Student: How does a nanobody grip a site made largely of polar side chains and exposed backbone, with only a few greasy surfaces to lean on? The target is a DUF3168 domain-containing protein.

Target sequence: MVEKTIKDYLQTSLGIPVRLEEEDNLGNEYVLIEKTGSGAEDHIKRATLAIQSYSMSLYGAAELNERVKEAMEKCIELDDICRCDLNSDYNYTDTSRKKYRYQAVFDIVHY

Starting nanobody: QVQLVESGGGSVQAGGSLRLSCAASGSTDNVIAYGWFRQAPGKEREGVAALRVLPERTYYADSVKGRFTVSLDNAKNTVYLQMNSLKPEDTALYYCAAALYSRGKYLDPDEYQYWGQGTQVTVSA

This is the structural model for those sequences.
């Protein structure tokens, strides 16, 4: 699962909780990863990952999002990752739960 | 999956006031910003006022600062545009818009994913 590979990579790179689903007690700063699409052709797999940065402030979420983007620039150094392209990123605050959140969407080609 | 319905448009003499309303329904829980836009005949749609929901912050075009006020009633999911000291050049079709995500250009129409049908404001000399 490419999302697990990226989760483990980002958790090591960022030094904060990175998860594939929401959990209780993640603290003030954490990252969630959601695979929003996938496909395969000729033994090459494609995935779209939405990577969500949570923080105690809008500025904090934006800063964490920048750290995620910087770390993801280097994820092609992982054995199974062929390409990792930033599709888009934006303020995606969860206003109903009052959780500051930025989202960065990556298109990944992998084995 | 967000529906927006504007109301409160009409005709008024210069110097008068109008209050526009925008009722939001559907999946409104994740709206991060609302905007008011206007389009006069033969002109491009332009940003008038916007409100970022959390933390709350308002934005205004220079042409309306001090005369227009945008506000949000969260309990009613309704956005208002109070327009005071109206001028003939404020005559336009006024649109409400909602964004589920933004890159911070709150008066740029390209930042908004959902749009209402518009309400006409006509200001006579």
């Amino acid at each position: 699962m490419v999302e697990k590979t990226i989760k483990d990579y980002l958790q090591t790179s960022l030094g904060i909780p990175v998860r594939l689903e929401e959990e209780d007690n993640l603290g003030n700063e954490y990252v969630l990863i959601e695979k929003t699409g996938s496909g395969a052709e000729d033994h090459i797999k494609r995935a779209t990952l939405a990577i969500q940065s949570y923080s105690m402030s809008l500025y904090g979420a934006a800063e964490l999002n920048e750290r995620v983007k910087e770390a993801m620039e280097k994820c092609i150094e992982l054995d199974d990752i062929c390409r990792c392209d930033l599709n888009s990123d934006y303020n995606y605050t969860d206003t109903s739960r009052k959780k500051y959140r930025y989202q960065a969407v990556f298109d990944i080609v992998h084995y | 999956q967000v529906q927006l319905v504007e109301s409160g448009g009409g005709s008024v003499q210069a110097g008068g006031s109008l209050r526009l309303s925008c009722a939001a329904s559907g999946s409104t829980d994740n709206v991060i910003a609302y905007g008011w836009f206007r389009q006069a005949p033969g002109k491009e749609r332009e940003g008038v006022a916007a409100l970022r929901v959390l933390p709350e912050r308002t934005y205004y075009a220079d042409s309306v600062k001090g005369r227009f006020t945008v506000s949000l009633d969260n309990a009613k999911n309704t956005v208002y545009l109070q327009m005071n000291s109206l001028k003939p050049e404020d005559t336009a079709l006024y649109y409400c818009a909602a964004a589920l995500y933004s890159r911070g250009k709150y008066l740029d129409p390209d930042e908004y994913q959902y749009w209402g049908q518009g309400t006409q404001v006509t200001v006579s000399a």

Tutor: It has to match hydrogen-bonding groups along a target strand and loop, D89 to S96, while fitting against the nearby L58, K98 and Y100. All structures and binding outcomes here are computed predictions, not measurements. Numbering is sequential along each chain, without an antibody scheme.

Student: The binder's V31, in CDR1, makes a backbone hydrogen bond to target T95, and its L54, in CDR2, rests against target T95, K98 and Y100. If we swap in V31Y/L54W, does the binder hold on any differently?

Tutor: Yes, it is predicted to lose hold, and it has no reliable placement on the target. Tryptophan may be too bulky for leucine's spot, but this design alone cannot separate the mutations. We keep the starting sequence.

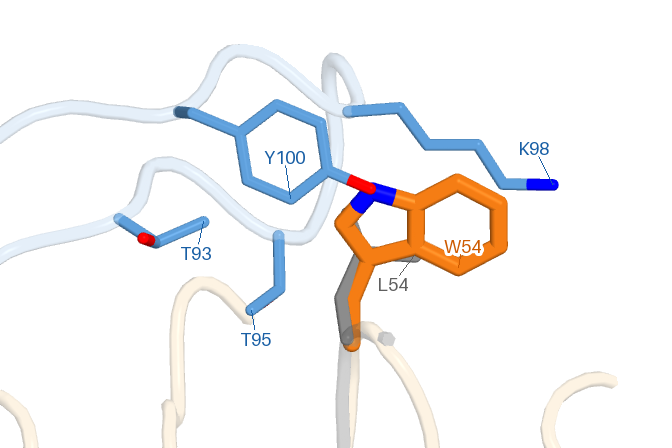
L54W beside target T93, T95, K98 and Y100, with the old side chain gray, the new one orange and target residues blue. Only one of the repeated predictions is pictured each time, with dashes for its possible hydrogen bonds; a bond that most other predictions lack is treated as absent in the text.

Student: Take V31Y by itself, at the residue bonded to target T95. In which direction does it push binding?

Tutor: Upward, in the prediction, so it becomes the current lead. Y31 keeps the backbone bond, binder N30 gains a hydrogen bond to target S96, and binder I32 leaves target N91. The ring adds no contact of its own, so it may help by shaping CDR1. This also points to L54W as the earlier problem.

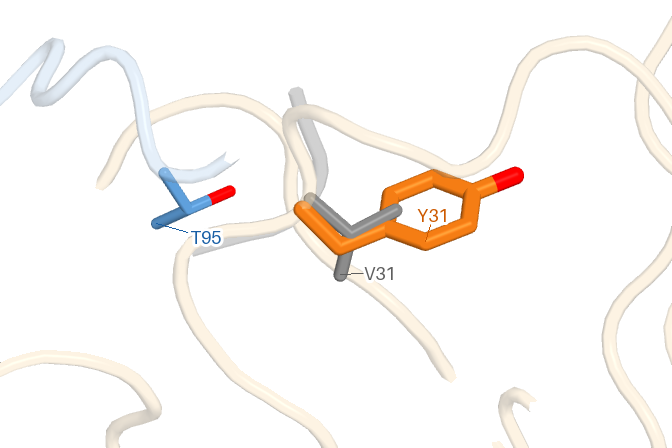
V31Y beside target T95.

Student: Binder V53, in CDR2, lies against target T95. If we make V53L, do we lose affinity?

Tutor: No, predicted affinity is about the same. L53 has no lasting contact with the target, while binder I32 returns to target N91, so the changes may offset each other. The current lead keeps valine.

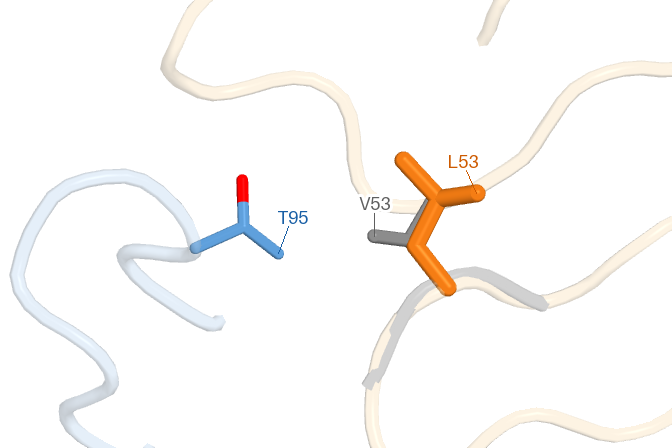
V53L beside target T95.

Student: Binder L54 nestles among target T95, K98 and Y100. How does L54T look for binding?

Tutor: Very poor: predicted binding deteriorates sharply, and the binder's position becomes uncertain. Threonine is shorter and more polar, and probably cannot cover the methyl group, lysine chain and aromatic ring those residues offer.

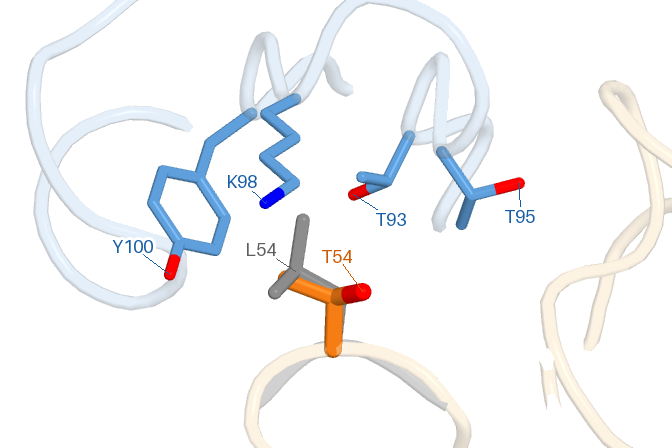
L54T laid onto the earlier design's pose, near target T93, T95, K98 and Y100.

Student: Binder I32 in CDR1 touches target T93, and binder R103 in CDR3 leans on target Y90. Would I32G/R103K compromise the hold?

Tutor: Yes, severely, according to the prediction, which offers no trustworthy complex. Glycine removes a hydrophobic side chain and may loosen the loop, though the lysine could contribute too.

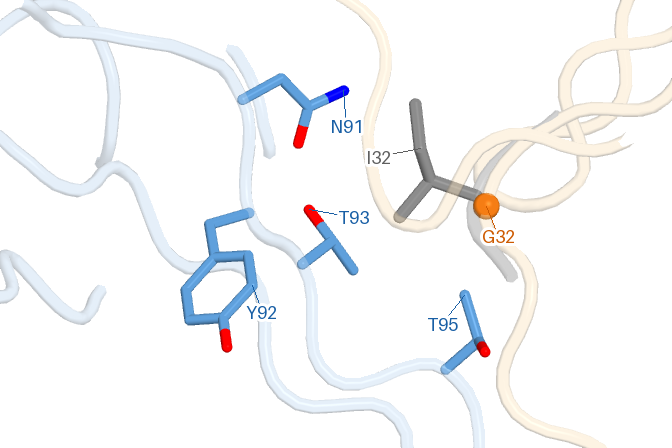
I32G laid onto the earlier design's pose, near target N91, Y92, T93 and T95.

Student: Binder N30, in CDR1, hydrogen-bonds to target S96. Does the N30Y variant hold on any differently?

Tutor: Yes, its modelled hold is far weaker, with no dependable docking. A large ring probably cannot reproduce the short polar reach of asparagine toward this loop.

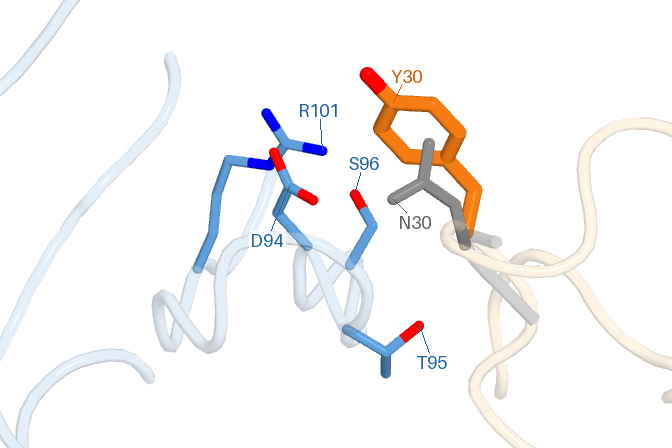
N30Y laid onto the earlier design's pose, near target D94, T95, S96 and R101.

Student: In CDR3, binder S102 pairs backbone to backbone with target N91, and R103 lies on target Y90. Which way does S102N/R103K push binding?

Tutor: Predicted binding goes up, and both mutations enter the current lead. N102 keeps the backbone pairing, K103 only grazes target S88, D89 and Y90, and binder Y106 gains a hydrogen bond to target N91. CDR3 may sit better along the strand, but neither mutation can take sole credit. Lysine being acceptable here makes I32G the likelier culprit in the earlier pair.

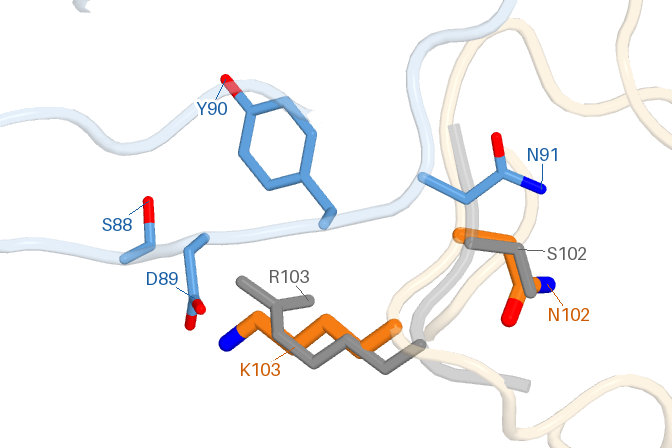
S102N/R103K beside target S88, D89, Y90 and N91.

Student: Binder L54 contacts target T95, K98 and Y100, and binder N102 pairs with target N91. Do we lose affinity with L54Q/N102H?

Tutor: Yes, predicted affinity falls steeply, and no clear binding mode emerges. Glutamine brings a polar amide to a greasy patch, and histidine may crowd the strand. Either could be responsible.

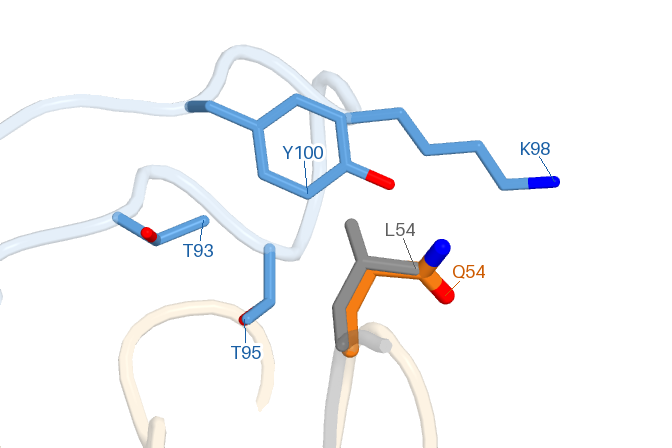
L54Q laid onto the earlier design's pose, near target T93, T95, K98 and Y100.

Student: Binder L100, in CDR3, just brushes target N91 and Y92. How does L54N/L100I look, changing it along with the leucine that covers target T95, K98 and Y100?

Tutor: Poor, with much worse computed binding and an unresolved placement. Asparagine is close to leucine in size but polar, which makes it a suspect. Isoleucine's branching could also disturb CDR3.

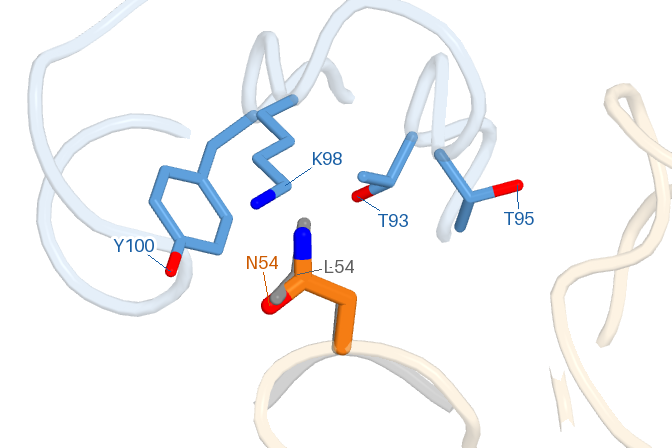
L54N laid onto the earlier design's pose, near target T93, T95, K98 and Y100.

Student: Binder Y106, in CDR3, hydrogen-bonds to target N91. Would Y106S compromise the hold?

Tutor: Yes, it is expected to weaken greatly, and the binder finds no convincing seat. Serine keeps a hydroxyl but is probably too short to reach N91, and this design apparently cannot make up for the loss.

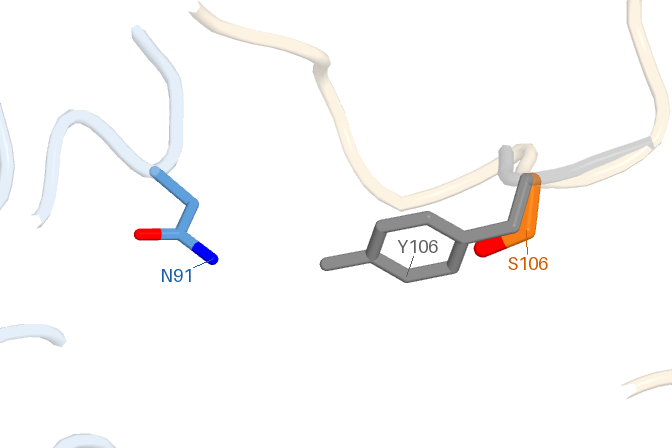
Y106S laid onto the earlier design's pose, near target N91.

Student: Binder Y31 bonds through its backbone to target T95, which binder L54 also touches, along with K98 and Y100. Does Y31L/L54D change the grip?

Tutor: Yes, the predicted grip is much poorer, with no credible arrangement of the partners. Burying aspartate's charge would be costly, even near target K98. The design also gives up the tyrosine that helped earlier, so the blame may be shared.

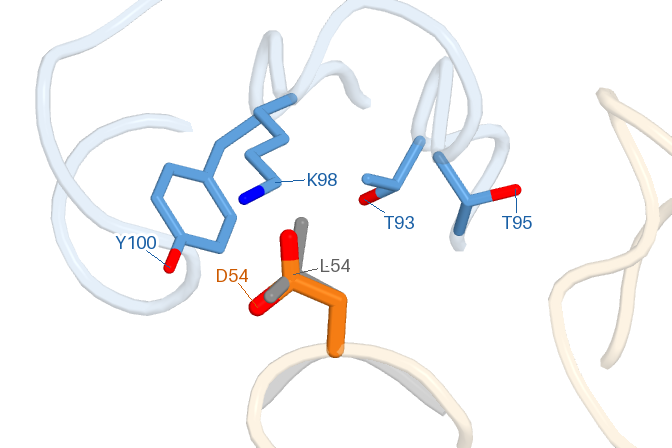
L54D laid onto the earlier design's pose, near target T93, T95, K98 and Y100.

Student: L54F keeps a hydrophobic residue where the binder meets target T95, K98 and Y100. In which direction does it push binding?

Tutor: Far downward in the prediction, and the docking is uncertain. Hydrophobicity is apparently not enough. Together with tryptophan, this suggests that the spot suits a branched aliphatic chain better than a broad, flat ring.

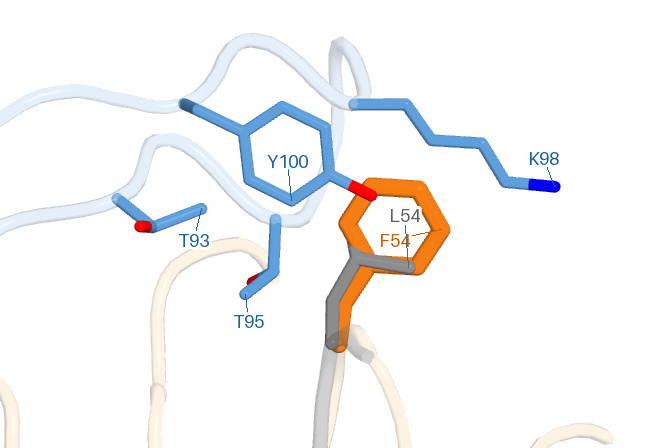
L54F beside target T93, T95, K98 and Y100.

Student: In the current lead, binder D29 in CDR1 skims target T95, and binder N102 pairs with the backbone of target N91. If we make D29E/N102F, do we lose affinity?

Tutor: Yes, a great deal of predicted affinity, along with any well-defined complex. Glutamate extends the negative charge, while phenylalanine adds bulk beside the strand. This pair cannot tell us which matters.

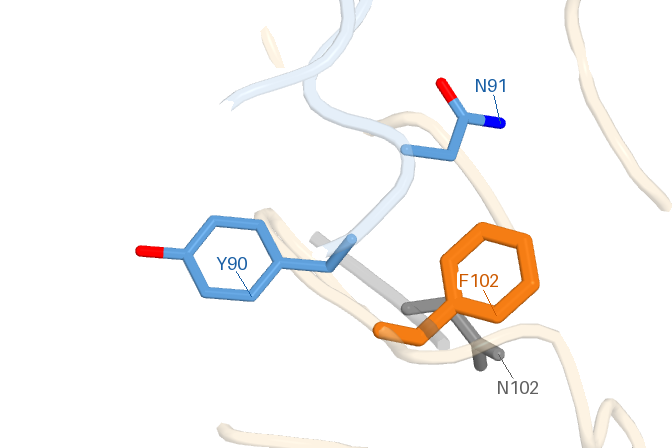
N102F laid onto the earlier design's pose, near target Y90 and N91.

Student: Binder N30 now hydrogen-bonds to target D94 and S96, including the backbone of S96. How does N30H look?

Tutor: Poor, as modelled binding drops a long way. H30 still bonds to S96 but loses D94 and the S96 backbone, and binder L54 slips off target T95. As with tyrosine, a ring seems unable to match the geometry of asparagine's compact amide, which both donates and accepts hydrogen bonds.

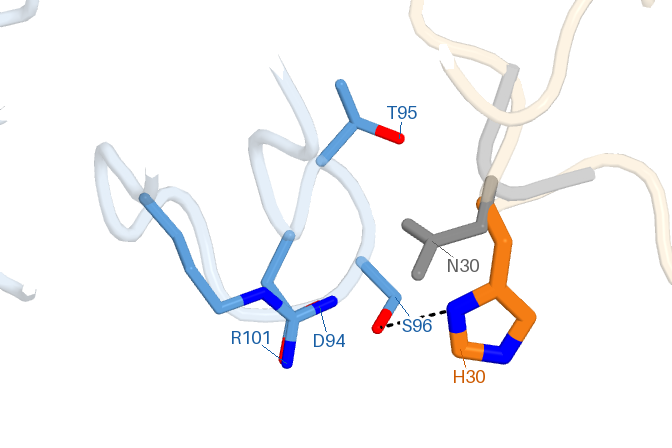
N30H beside target D94, T95, S96 and R101.

Student: Would N102F alone, at the binder residue paired with target N91, compromise the hold?

Tutor: Yes, heavily, and the prediction cannot place the binder with any assurance. Although the bond uses backbone atoms, the side chain must still fit, and a ring may obstruct the close approach. This mutation could account for the D29E/N102F result, leaving glutamate's effect unknown.

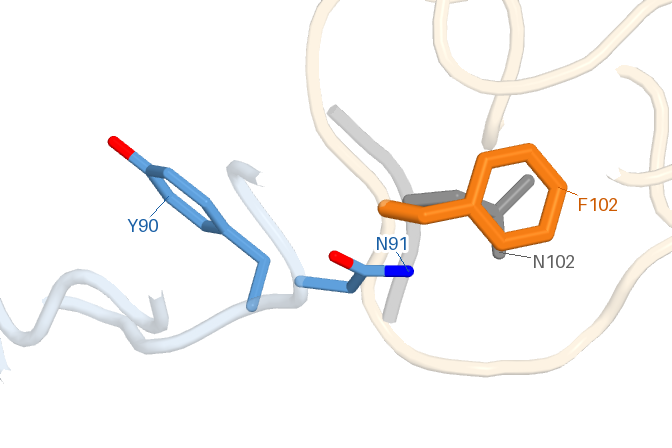
N102F laid onto the earlier design's pose, near target Y90 and N91.

Student: Binder D29 lightly touches target T95, and binder P55, in CDR2, sits against target L58 and Y100. Does D29G/P55V hold on any differently?

Tutor: Yes, it is predicted to hold far less well, without a settled orientation. Proline may both fit that hydrophobic surface and fix the turn beside binder L54. Glycine could also slacken CDR1, so the cause stays open.

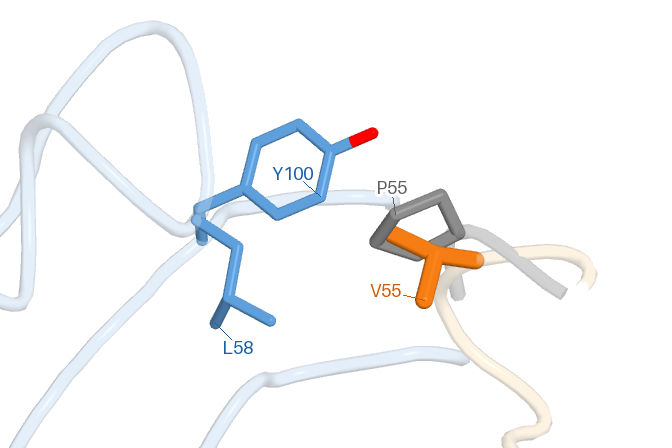
P55V laid onto the earlier design's pose, near target L58 and Y100.

Student: Binder D29 has that faint contact with target T95, and binder Y106 has its hydrogen bond to target N91. Which way does D29N/Y106S push binding?

Tutor: Upward, by the prediction, and this becomes the current lead. N29 makes a backbone hydrogen bond to T95, while S106 has no persistent target contact. Binder K103 now forms a salt bridge with target D89 and hydrogen-bonds to its backbone. Since Y106S alone did so badly, D29N makes the difference in this pairing, perhaps by removing a negative charge near target D94. Whether the serine helps is unknown, because D29N never appears alone.

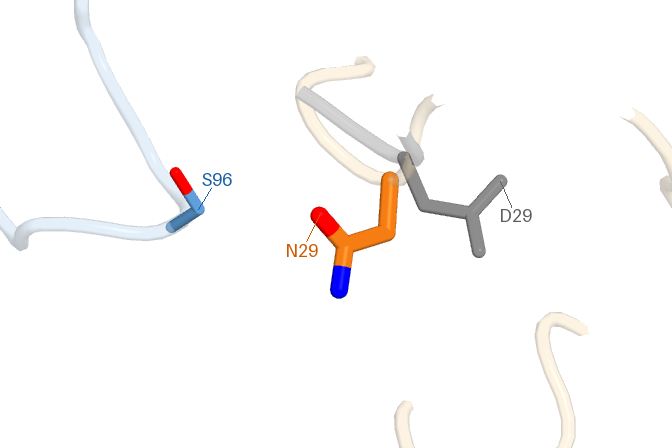
D29N beside target S96.

Student: Binder L54 still fits against target T95, K98 and Y100. If we make L54H, do we lose affinity?

Tutor: Yes, predicted affinity plunges, and the binder's placement is unreliable. Histidine is both flat and polar, combining the features that seem to suit this spot poorly.

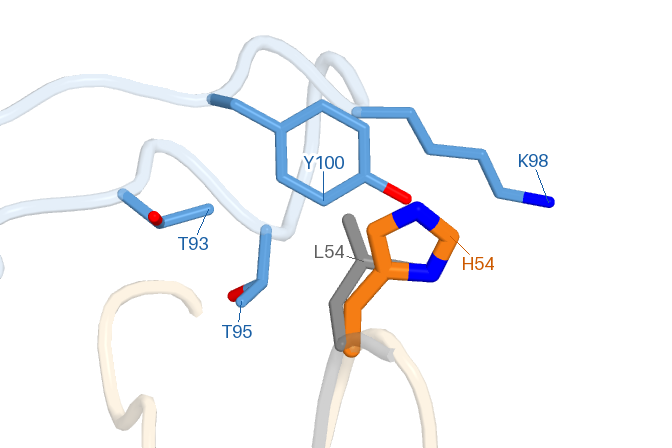
L54H laid onto the earlier design's pose, near target T93, T95, K98 and Y100.

Student: Which design comes out best overall?

Tutor: The one carrying D29N/V31Y/S102N/R103K/Y106S. Its predicted binding is far better than the starting design's, though the modelled interface is only moderately confident.

Final nanobody: QVQLVESGGGSVQAGGSLRLSCAASGSTNNYIAYGWFRQAPGKEREGVAALRVLPERTYYADSVKGRFTVSLDNAKNTVYLQMNSLKPEDTALYYCAAALYNKGKSLDPDEYQYWGQGTQVTVSA

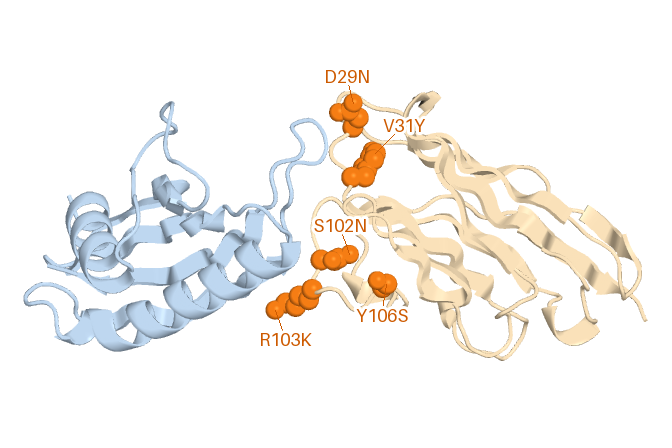
The final complex, with the target pale blue, the binder pale orange and the side chains that differ from the start as orange spheres.

Student: So what does this target want from a binder?

Tutor: The predictions favor close-fitting hydrophobic residues in CDR2. Binder L54 covers target T95, K98 and Y100, P55 meets L58 and Y100, and R52 and V53 lend support, with leucine tolerated at 53.

In CDR1, they favor asparagine at 30 for hydrogen bonds to the target's T95 and S96, tyrosine at 31, and neutral asparagine at 29, at least alongside S106. Binder I32, against target N91 and T93, is probably worth keeping.

In CDR3, they favor binder Y101 against target Y90 and Y92, a small polar residue at 102 whose backbone pairs with target N91, and lysine at 103 reaching target D89.

They argue against polar or aromatic replacements for binder L54, rings at 30 and 102, and removing Y106 without the accompanying D29N.